Nanobody mutants against a DUF5678 domain-containing protein

Target sequence: MSKEEIVKKNLDLHAEFMRYAFEHPGVFDQIPKGATLVILPDDEPELYKENLKVVEAQKAKGLPVVIVRMQVPKPVVPSLEVVGA

Starting nanobody, numbered sequentially along the chain: QVQLVESGGGLVQPGGSLRLSCAASGFTPTPFTRDYMGWFRQAPGQGLEAVAAILVSSGTTYYADSVKGRFTISRDNSKNTLYLQMNSLRAEDTAVYYCAAFRETLRPPAAMEIYWGQGTLVTVSS

Folding the sequences together gives this model.
Amino acid sequence: MSKEEIVKKNLDLHAEFMRYAFEHPGVFDQIPKGATLVILPDDEPELYKENLKVVEAQKAKGLPVVIVRMQVPKPVVPSLEVVGA
Amino acid sequence: QVQLVESGGGLVQPGGSLRLSCAASGFTPTPFTRDYMGWFRQAPGQGLEAVAAILVSSGTTYYADSVKGRFTISRDNSKNTLYLQMNSLRAEDTAVYYCAAFRETLRPPAAMEIYWGQGTLVTVSS
């Protein structure tokens, strides 16, 4: 998976997490000050593996990490049908 | 290194107004990431509550139902400063107010960094 693909998919994950968190701010009670948040998408094995590398790297640096497990938001892909041409 | 410094808290009577400021340094949003800034509050003995947020790139705002119509979030890009205008204050608005910034990192990709200010106390009491 390219670096560009990883960034784009994680932008969508982060936006979905933030949408949830603004409606349920109690999630922030579980996030230590200064922690880095990393999302592990249960339904995207390749992205999951890439993001897990980030978790491991942050842990090796001794930085606090919070793992968020969630599913990748589904894009809306319209299907077009021309009728009566 | 991102730093957030809140100011403008204090004691005010019900129905009064305050304007909170959050000076940010080291926080430079880019068009390639979805960075947010926002205000959160915590009343004594209560959990953290989201008050208002702004998506830095578009200016899209979010408000908690409890503050809609009374509070206005805004950002001055040239000063890198976030504001919260609080009008028609009520006793239940009493809390420590925290500025927060949510930044997606590109190095490493896949991480969100969360920054908090130290908080500023707002007390609404007659």

All structures and binding changes were predicted by computer, and none was measured in the lab.

The first mutant changed threonine 30 to serine, phenylalanine 102 to methionine and alanine 111 to serine, and was computed to be unfavorable relative to the starting nanobody. In CDR3, Met102 lay against target Met18 and Phe28 as the phenylalanine had, and Ser111 still only grazed the target around Thr36 and Leu37. Position 30 in CDR1 made no stable contact either way. A flexible chain may have filled the space at 102 less well than a ring, but the contacts gave no clear explanation.

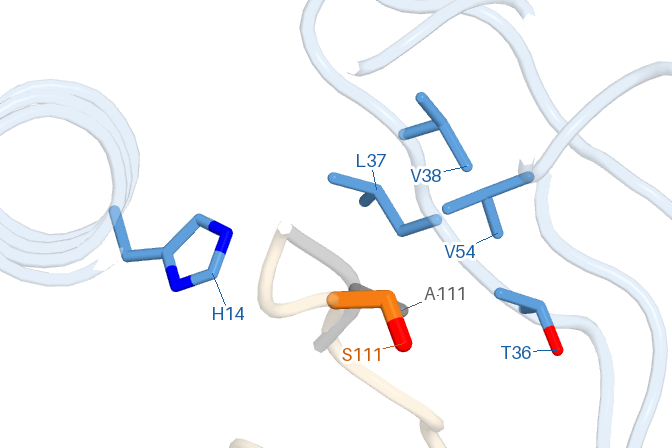
Alanine 111 to serine, with the old side chain gray, the new one orange, and target His14, Thr36, Leu37, Val38 and Val54 blue. Dashes in these pictures mark polar contacts in a single prediction; a bond that most other predictions lack is treated as absent in the text.

Changing phenylalanine 102 to isoleucine, alanine 110 to threonine and alanine 111 to valine was predicted to be neutral. Ile102 kept the hydrophobic contacts with target Met18 and Phe28. Where the two CDR3 alanines had only brushed the surface, Thr110 met target Asn10 and Leu11, and Val111 met target Thr36. The extra contact brought no net gain, so the starting nanobody remained the current lead.

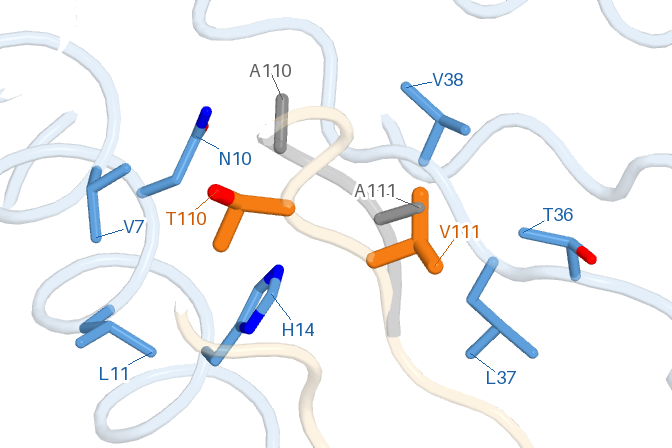
Alanine 110 to threonine and alanine 111 to valine, near target Asn10, Leu11 and Thr36.

A CDR3 mutant with proline 109 to isoleucine, alanine 110 to glutamine and isoleucine 114 to tryptophan was strongly disfavored by the calculation. Ile114 had rested on target Phe28 and Ile31, while the other two residues made only glancing contact. All three replacements were larger, so crowding was a possible cause, but the mutant could not be placed reliably on the target.

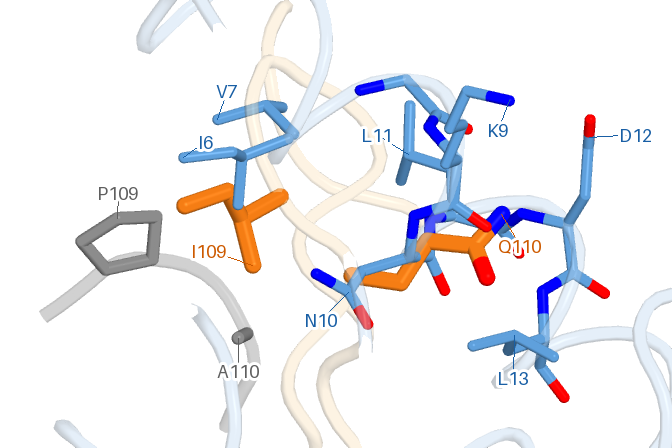
Alanine 110 to glutamine and proline 109 to isoleucine, overlaid on the earlier pose beside target Ile6 through Leu13.

Computed binding stayed about level with tyrosine 36 to leucine, glutamate 104 to glycine and leucine 106 to asparagine. In CDR1, Leu36 kept the tyrosine's contact with target Met18 but not with Phe22. In CDR3, Gly104 gave up a hydrogen bond to target His14 and most of the packing there and at Leu11, while Asn106 made fuller contact with target Val7. The lost interactions were apparently dispensable or offset, and the mutations were not kept.

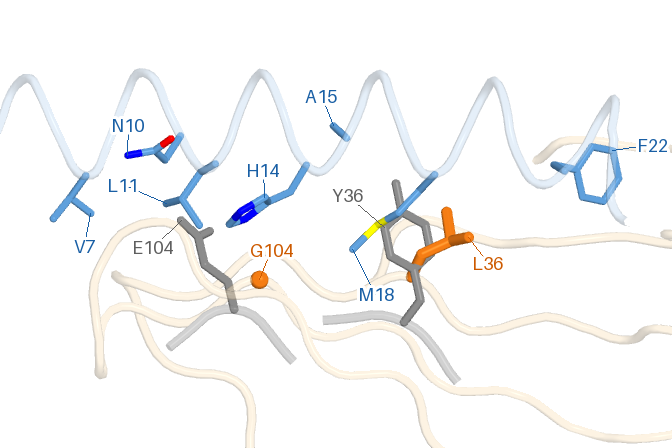
Glutamate 104 to glycine and tyrosine 36 to leucine, with target Leu11, His14, Met18 and Phe22.

The mutant combining proline 109 to phenylalanine, methionine 112 to valine and isoleucine 114 to leucine was predicted to bind more weakly. Met112 in CDR3 had packed against target His14, Met18 and Leu37. Valine preserved the backbone hydrogen bond to Leu37 but packed only against His14, suggesting that it was too short. Binder Arg34 also lost target Leu11. New packing of Phe109 on target Val7 and Leu114 on target Leu37 did not compensate.

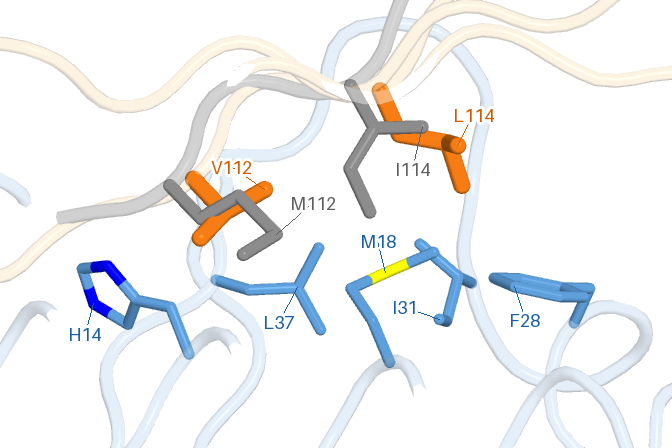
Methionine 112 to valine and isoleucine 114 to leucine, with target His14, Met18, Phe28, Ile31 and Leu37.

Together, tyrosine 36 to leucine, phenylalanine 102 to histidine and alanine 110 to threonine were predicted to be highly deleterious. No dependable model of the complex emerged. Leu36 and Thr110 had each appeared in a neutral mutant, so suspicion fell on His102, a polar ring where phenylalanine had met the nonpolar target residues Met18 and Phe28. That mutation was not tested alone.

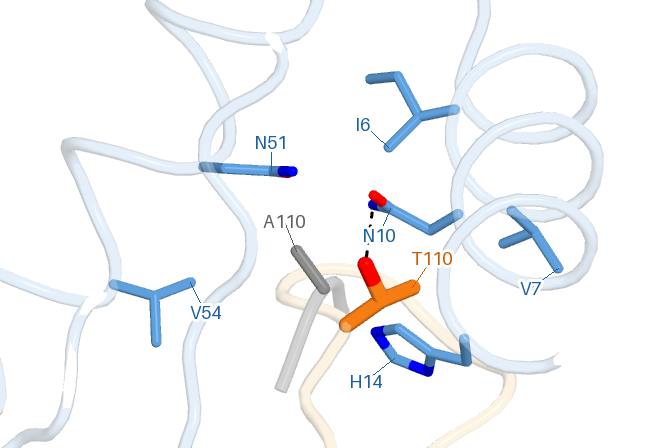
Alanine 110 to threonine, among target Ile6, Asn10, His14, Asn51 and Val54.

With tyrosine 62 to phenylalanine, phenylalanine 102 to tyrosine and isoleucine 114 to aspartate, computed binding went down sharply. Tyr62 in CDR2 had lain against target Phe22, but the mutant's placement was too uncertain to assign new contacts. In the old arrangement, a hydroxyl at 102 and a charge at 114 would have faced the hydrophobic patch around target Phe28, where shedding their bound water would probably be costly.

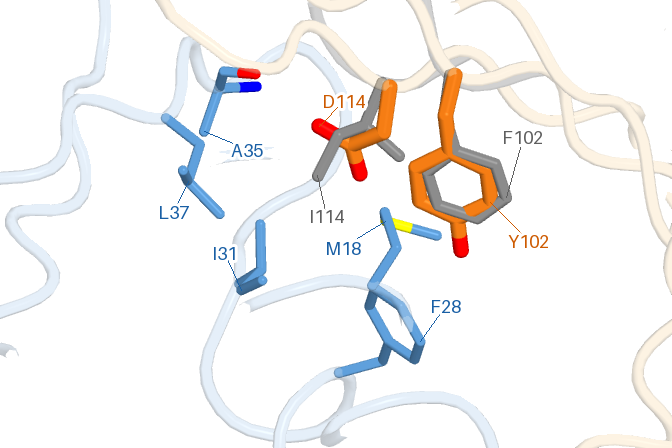
Isoleucine 114 to aspartate and phenylalanine 102 to tyrosine, overlaid on the earlier pose with target Met18, Phe28 and Ile31.

Changing arginine 34 to asparagine and alanine 110 to valine was computed to be favorable. Asn34 in CDR1 retained little of the arginine's contact with target Leu11, while Val110 settled against target Asn10, which alanine had only skimmed. Either the fuller packing or the removal of a long, charged side chain could have helped. This mutant became the current lead.

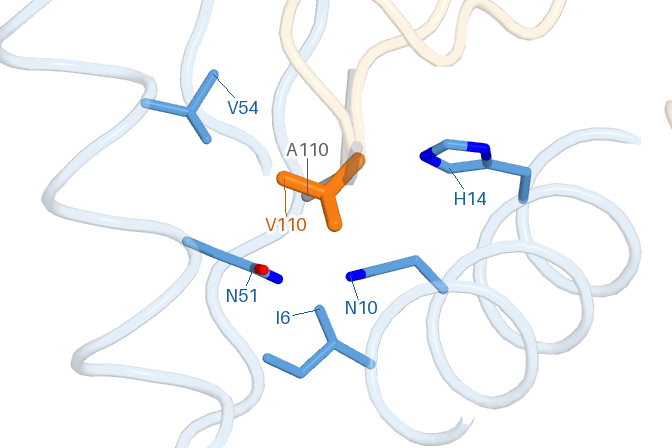
Alanine 110 to valine, with target Ile6, Asn10, His14, Asn51 and Val54.

On that background, tyrosine 36 to histidine, valine 110 to asparagine and alanine 111 to serine gave a mutant predicted to bind more tightly. Tyr36 had leaned on target Met18, whereas His36 packed against target His14 and Ala15 and hydrogen-bonded to the backbone of Leu11 and Ala15. Asn110 touched target Asn10 more lightly than valine had, and Ser111 remained peripheral. Binder Phe102 and Met112 both gained target Phe17, although Met112 lost target Met18 and Ile114 lost target Ile31. The histidine's fit to the helix was a plausible, though not isolated, contributor. All three mutations passed into the current lead.

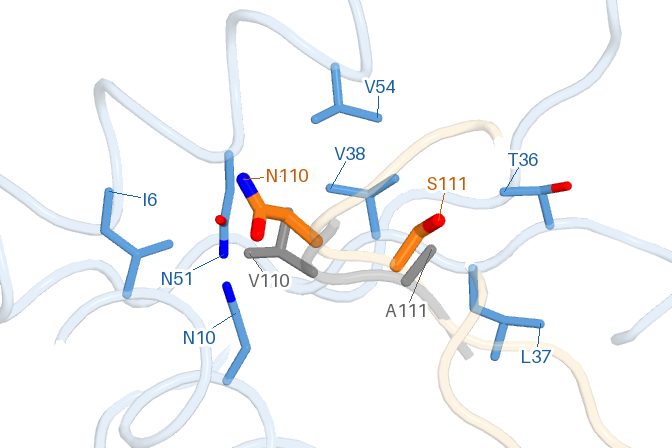
Valine 110 to asparagine and alanine 111 to serine, near target Asn10, Thr36, Val38 and Asn51.

The combination of histidine 36 to tyrosine, glutamate 104 to isoleucine and proline 108 to valine was computed to be very unfavorable. The nanobody shifted on the target, and Tyr36 returned to target Met18 and Phe22 without the histidine's hydrogen bonds. Position 104 moved from target Leu11 to His14. Pro108 in CDR3 had sat against target Thr36, Val54 and Gln58, but valine lay by Lys3 and Ile6 instead, perhaps because the loop had lost proline's backbone constraint.

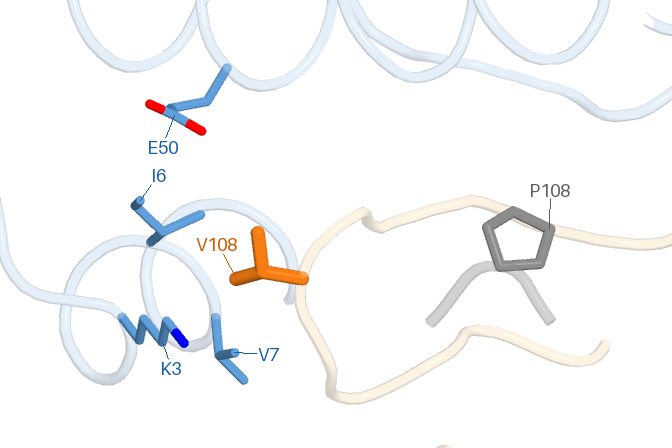
Proline 108 to valine, with the old binder overlaid on the new pose near target Lys3, Ile6, Val7 and Glu50.

Mutating asparagine 34 to tyrosine and asparagine 110 to aspartate was predicted to be strongly deleterious. Tyr34 lost even the faint contact with target Leu11. Asp110 engaged the target more closely than asparagine had, packing against Val7 and Asn10 and hydrogen-bonding to the latter. However, binder His36 lost its packing on target Ala15, and Phe102 lost target Phe17. The new bond may have come at the expense of the fit elsewhere.

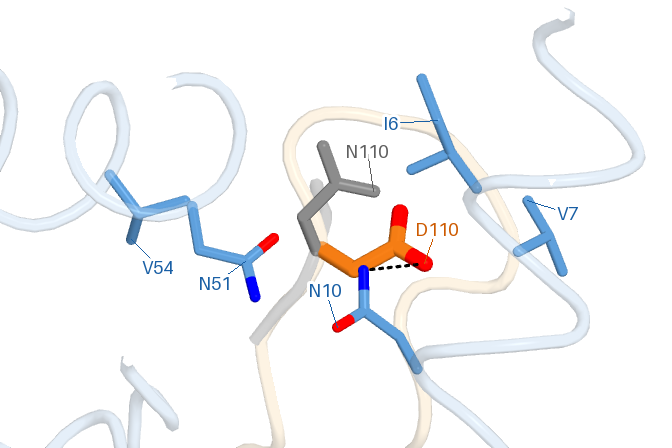
Asparagine 110 to aspartate, with target Ile6, Val7, Asn10, Asn51 and Val54.

A mutant carrying histidine 36 to tyrosine, phenylalanine 102 to methionine and proline 108 to valine was disfavored by the calculation. Tyr36 exchanged the histidine's hydrogen bonds for contact with target Met18, although binder Asn34 picked up a bond to the backbone of target Leu11. Met102 kept the ring's partners, and Val108 held target Thr36 and Gln58 but not Val54. The visible losses thus lay at 36 and 108, though their effects could not be separated.

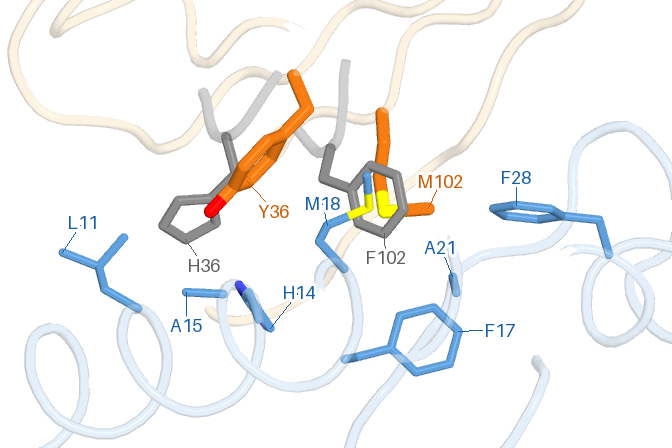
Phenylalanine 102 to methionine and histidine 36 to tyrosine, with target Leu11, Ala15, Phe17, Met18 and Phe28.

The single mutation of valine 56 to tyrosine was predicted to be beneficial. Valine at this CDR2 position had made no lasting contact, whereas tyrosine reached target Leu11. The gain could be assigned to this one residue, probably because its ring was long enough to cover part of the leucine's nonpolar surface. Tyr56 was carried forward in the current lead.

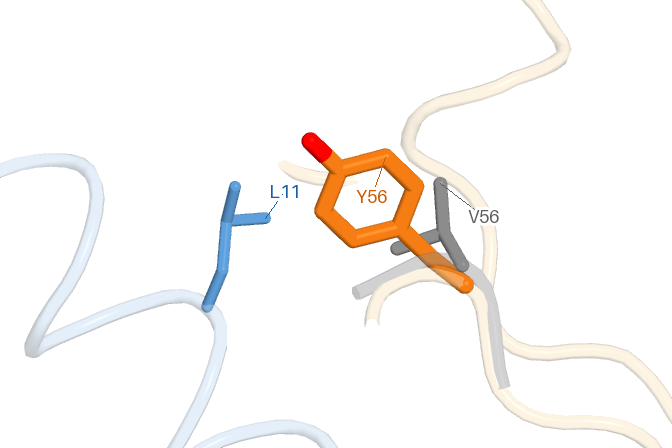
Valine 56 to tyrosine, beside target Leu11.

After phenylalanine 102 to methionine, proline 108 to valine and asparagine 110 to valine, computed binding went down steeply. Met102 kept target Phe17 and Met18 but lost Ala21 and Phe28. Val108 came away from the proline's site, while Val110 pressed more closely on target Asn10, Asn51 and Val54. Binder His36 also lost its hydrogen bonds. Since Val110 had earlier belonged to a favorable mutant, the other mutations or the changed background seemed likelier causes than that valine alone.

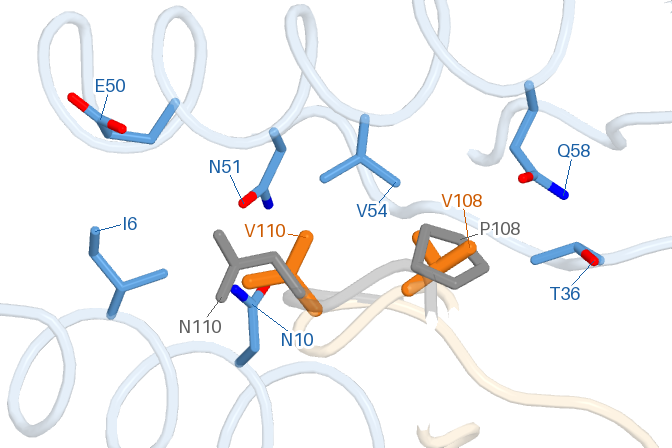
Asparagine 110 to valine and proline 108 to valine, with target Asn10, Thr36, Asn51, Val54 and Gln58.

The mutant with glutamate 104 to valine and proline 108 to threonine was predicted to bind much more weakly. Val104 added target Val7, Asn10 and His14 to the glutamate's contact with Leu11, but Thr108 let go of target Thr36, Val54 and Gln58. In the binder framework, Phe40 and Leu48 lost target Pro25, and Leu48 also lost target Phe28. Changes in CDR3 thus appeared to disturb packing well beyond the loop.

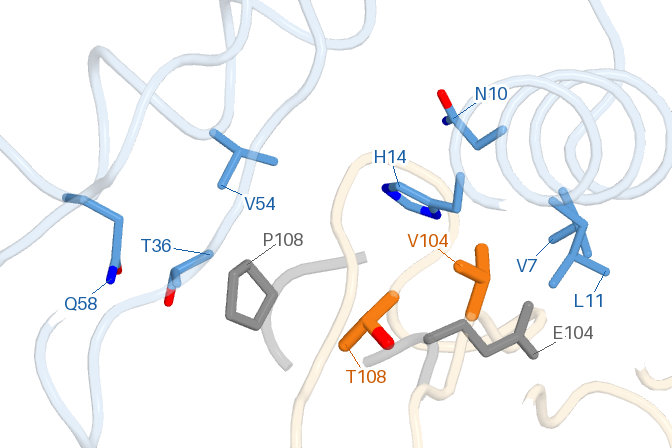
Glutamate 104 to valine and proline 108 to threonine, with target Leu11, His14, Thr36, Val54 and Gln58.

Leucine 55 to isoleucine, tyrosine 62 to phenylalanine and glutamate 104 to aspartate were together computed to be highly unfavorable. In CDR2, Ile55 still met target Ala15, and Phe62 still met target Arg19 and Phe22. Asp104 kept target Leu11 and added His14, and binder Asn110 gained a hydrogen bond to target Asn10. The contacts did not explain so large a penalty from such conservative mutations.

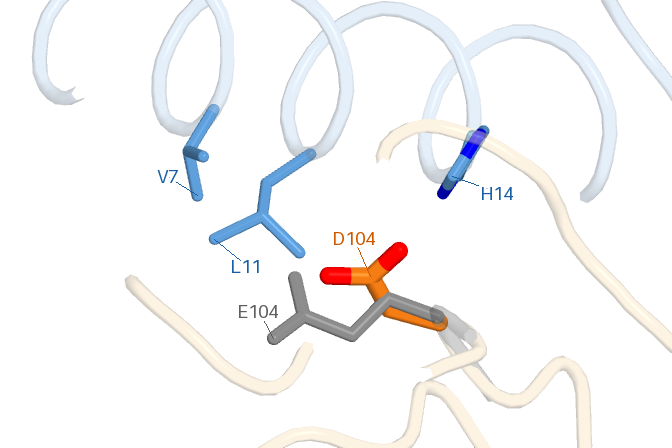
Glutamate 104 to aspartate, beside target Val7, Leu11 and His14.

Changing histidine 36 to leucine, serine 111 to valine and glutamate 113 to glycine was heavily disfavored by the calculation. Leu36 touched target Met18, but its side chain could not replace the histidine's hydrogen bonds. Val111 packed against target Thr36, while Gly113 dropped the glutamate's light contact with target Gly34 through Thr36. Binder Leu55, Tyr62 and Phe102 lost target Ala15, Arg19 and Phe17, respectively. Leu36 and Val111 had occurred in neutral mutants of the starting nanobody, so the cost may have come from removing histidine or from loosening CDR3 with glycine.

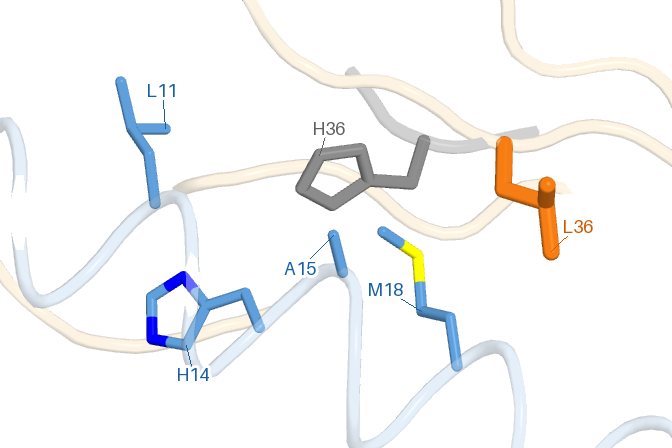
Histidine 36 to leucine, with target Leu11, His14, Ala15 and Met18.

The pairing of proline 108 to leucine with isoleucine 114 to tryptophan was predicted to be severely deleterious. Leu108 held target Val54 and Gln58 but not Thr36. Trp114 stayed on target Phe28 and traded Leu37 for Met18. Nearby, binder Met112 lost its packing on target Phe17 and Leu37, and Phe102 lost target Ala21, suggesting that the bulky indole displaced its neighbors.

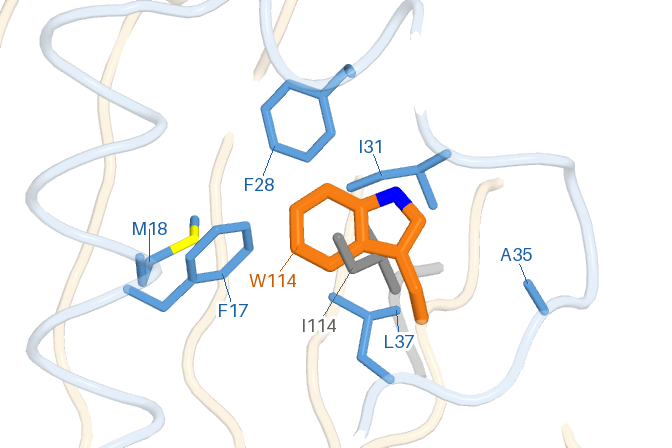
Isoleucine 114 to tryptophan, among target Phe17, Met18, Phe28 and Leu37.

With leucine 55 to aspartate, tyrosine 56 to phenylalanine and methionine 112 to leucine, computed binding was essentially unchanged. Asp55 and Phe56 no longer held target Ala15 and Leu11. Leu112 kept target His14 and the backbone bond to Leu37, but packed against Met18 in place of Phe17 and Leu37. Binder His36 lost its hydrogen bonds, a loss possibly offset by Glu104 bonding to target His14 and Asn34 meeting target Leu11. The current lead was retained.

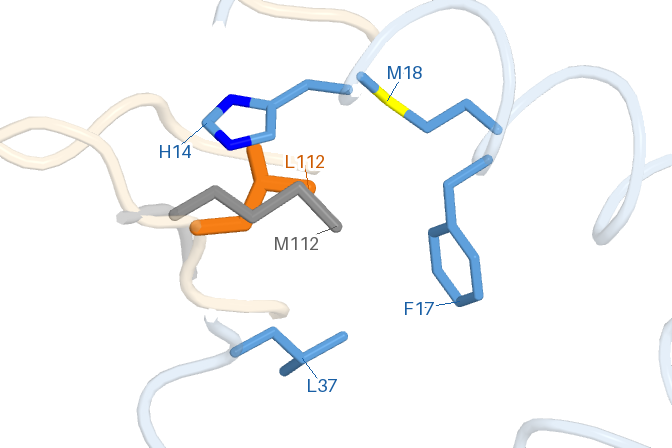
Methionine 112 to leucine, with target His14, Phe17, Met18 and Leu37.

The best design overall carried arginine 34 to asparagine, tyrosine 36 to histidine, valine 56 to tyrosine, alanine 110 to asparagine and alanine 111 to serine. It was predicted to bind much more tightly than the starting nanobody, with a confidently modelled interface.

Its sequence was: QVQLVESGGGLVQPGGSLRLSCAASGFTPTPFTNDHMGWFRQAPGQGLEAVAAILYSSGTTYYADSVKGRFTISRDNSKNTLYLQMNSLRAEDTAVYYCAAFRETLRPPNSMEIYWGQGTLVTVSS

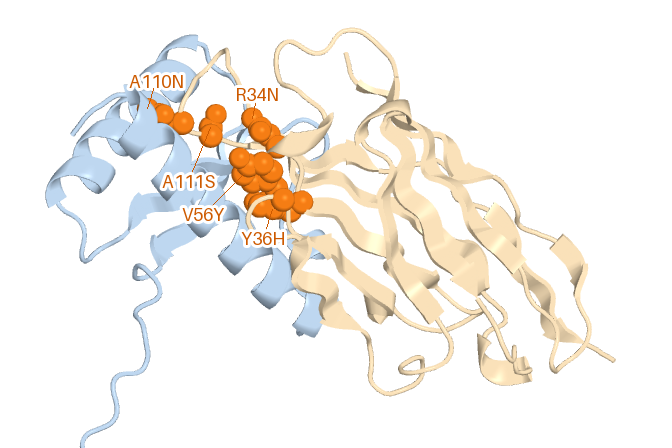
The whole final complex, with the target pale blue, the binder pale orange and side chains that differ from the start as orange spheres.

For this target, the predictions favored hydrophobic coverage of Phe17, Met18, Ala21, Phe28 and Leu37. The binder supplied it through phenylalanine at 102, isoleucine at 114 and methionine at 112, whose backbone also paired with the target strand at Leu37. Isoleucine at 102 and leucine at 112 were tolerated in combination with other mutations. Binder Phe40, Leu48 and Trp116 extended the cover over target Phe28, while Ala50, Ala53 and Tyr62 met target Phe22.

Along the target helix bearing Leu11, His14 and Ala15, the predictions favored a hydrogen-bonding histidine at binder position 36, though other contacts could apparently stand in for its bonds. They also favored tyrosine at 56, the only mutation whose benefit was isolated. The best design kept glutamate at 104, proline at 108 against target Thr36, Val54 and Gln58, and small polar residues at 110 and 111.

The choices to avoid, all inferred from combined mutations, were polar residues or methionine at 102, aspartate or tryptophan at 114, valine at 112, and replacement of Pro108 or Glu104 once His36 was present. Extra contacts at 104, 110 or 111 were not enough to improve predicted binding when packing elsewhere was lost.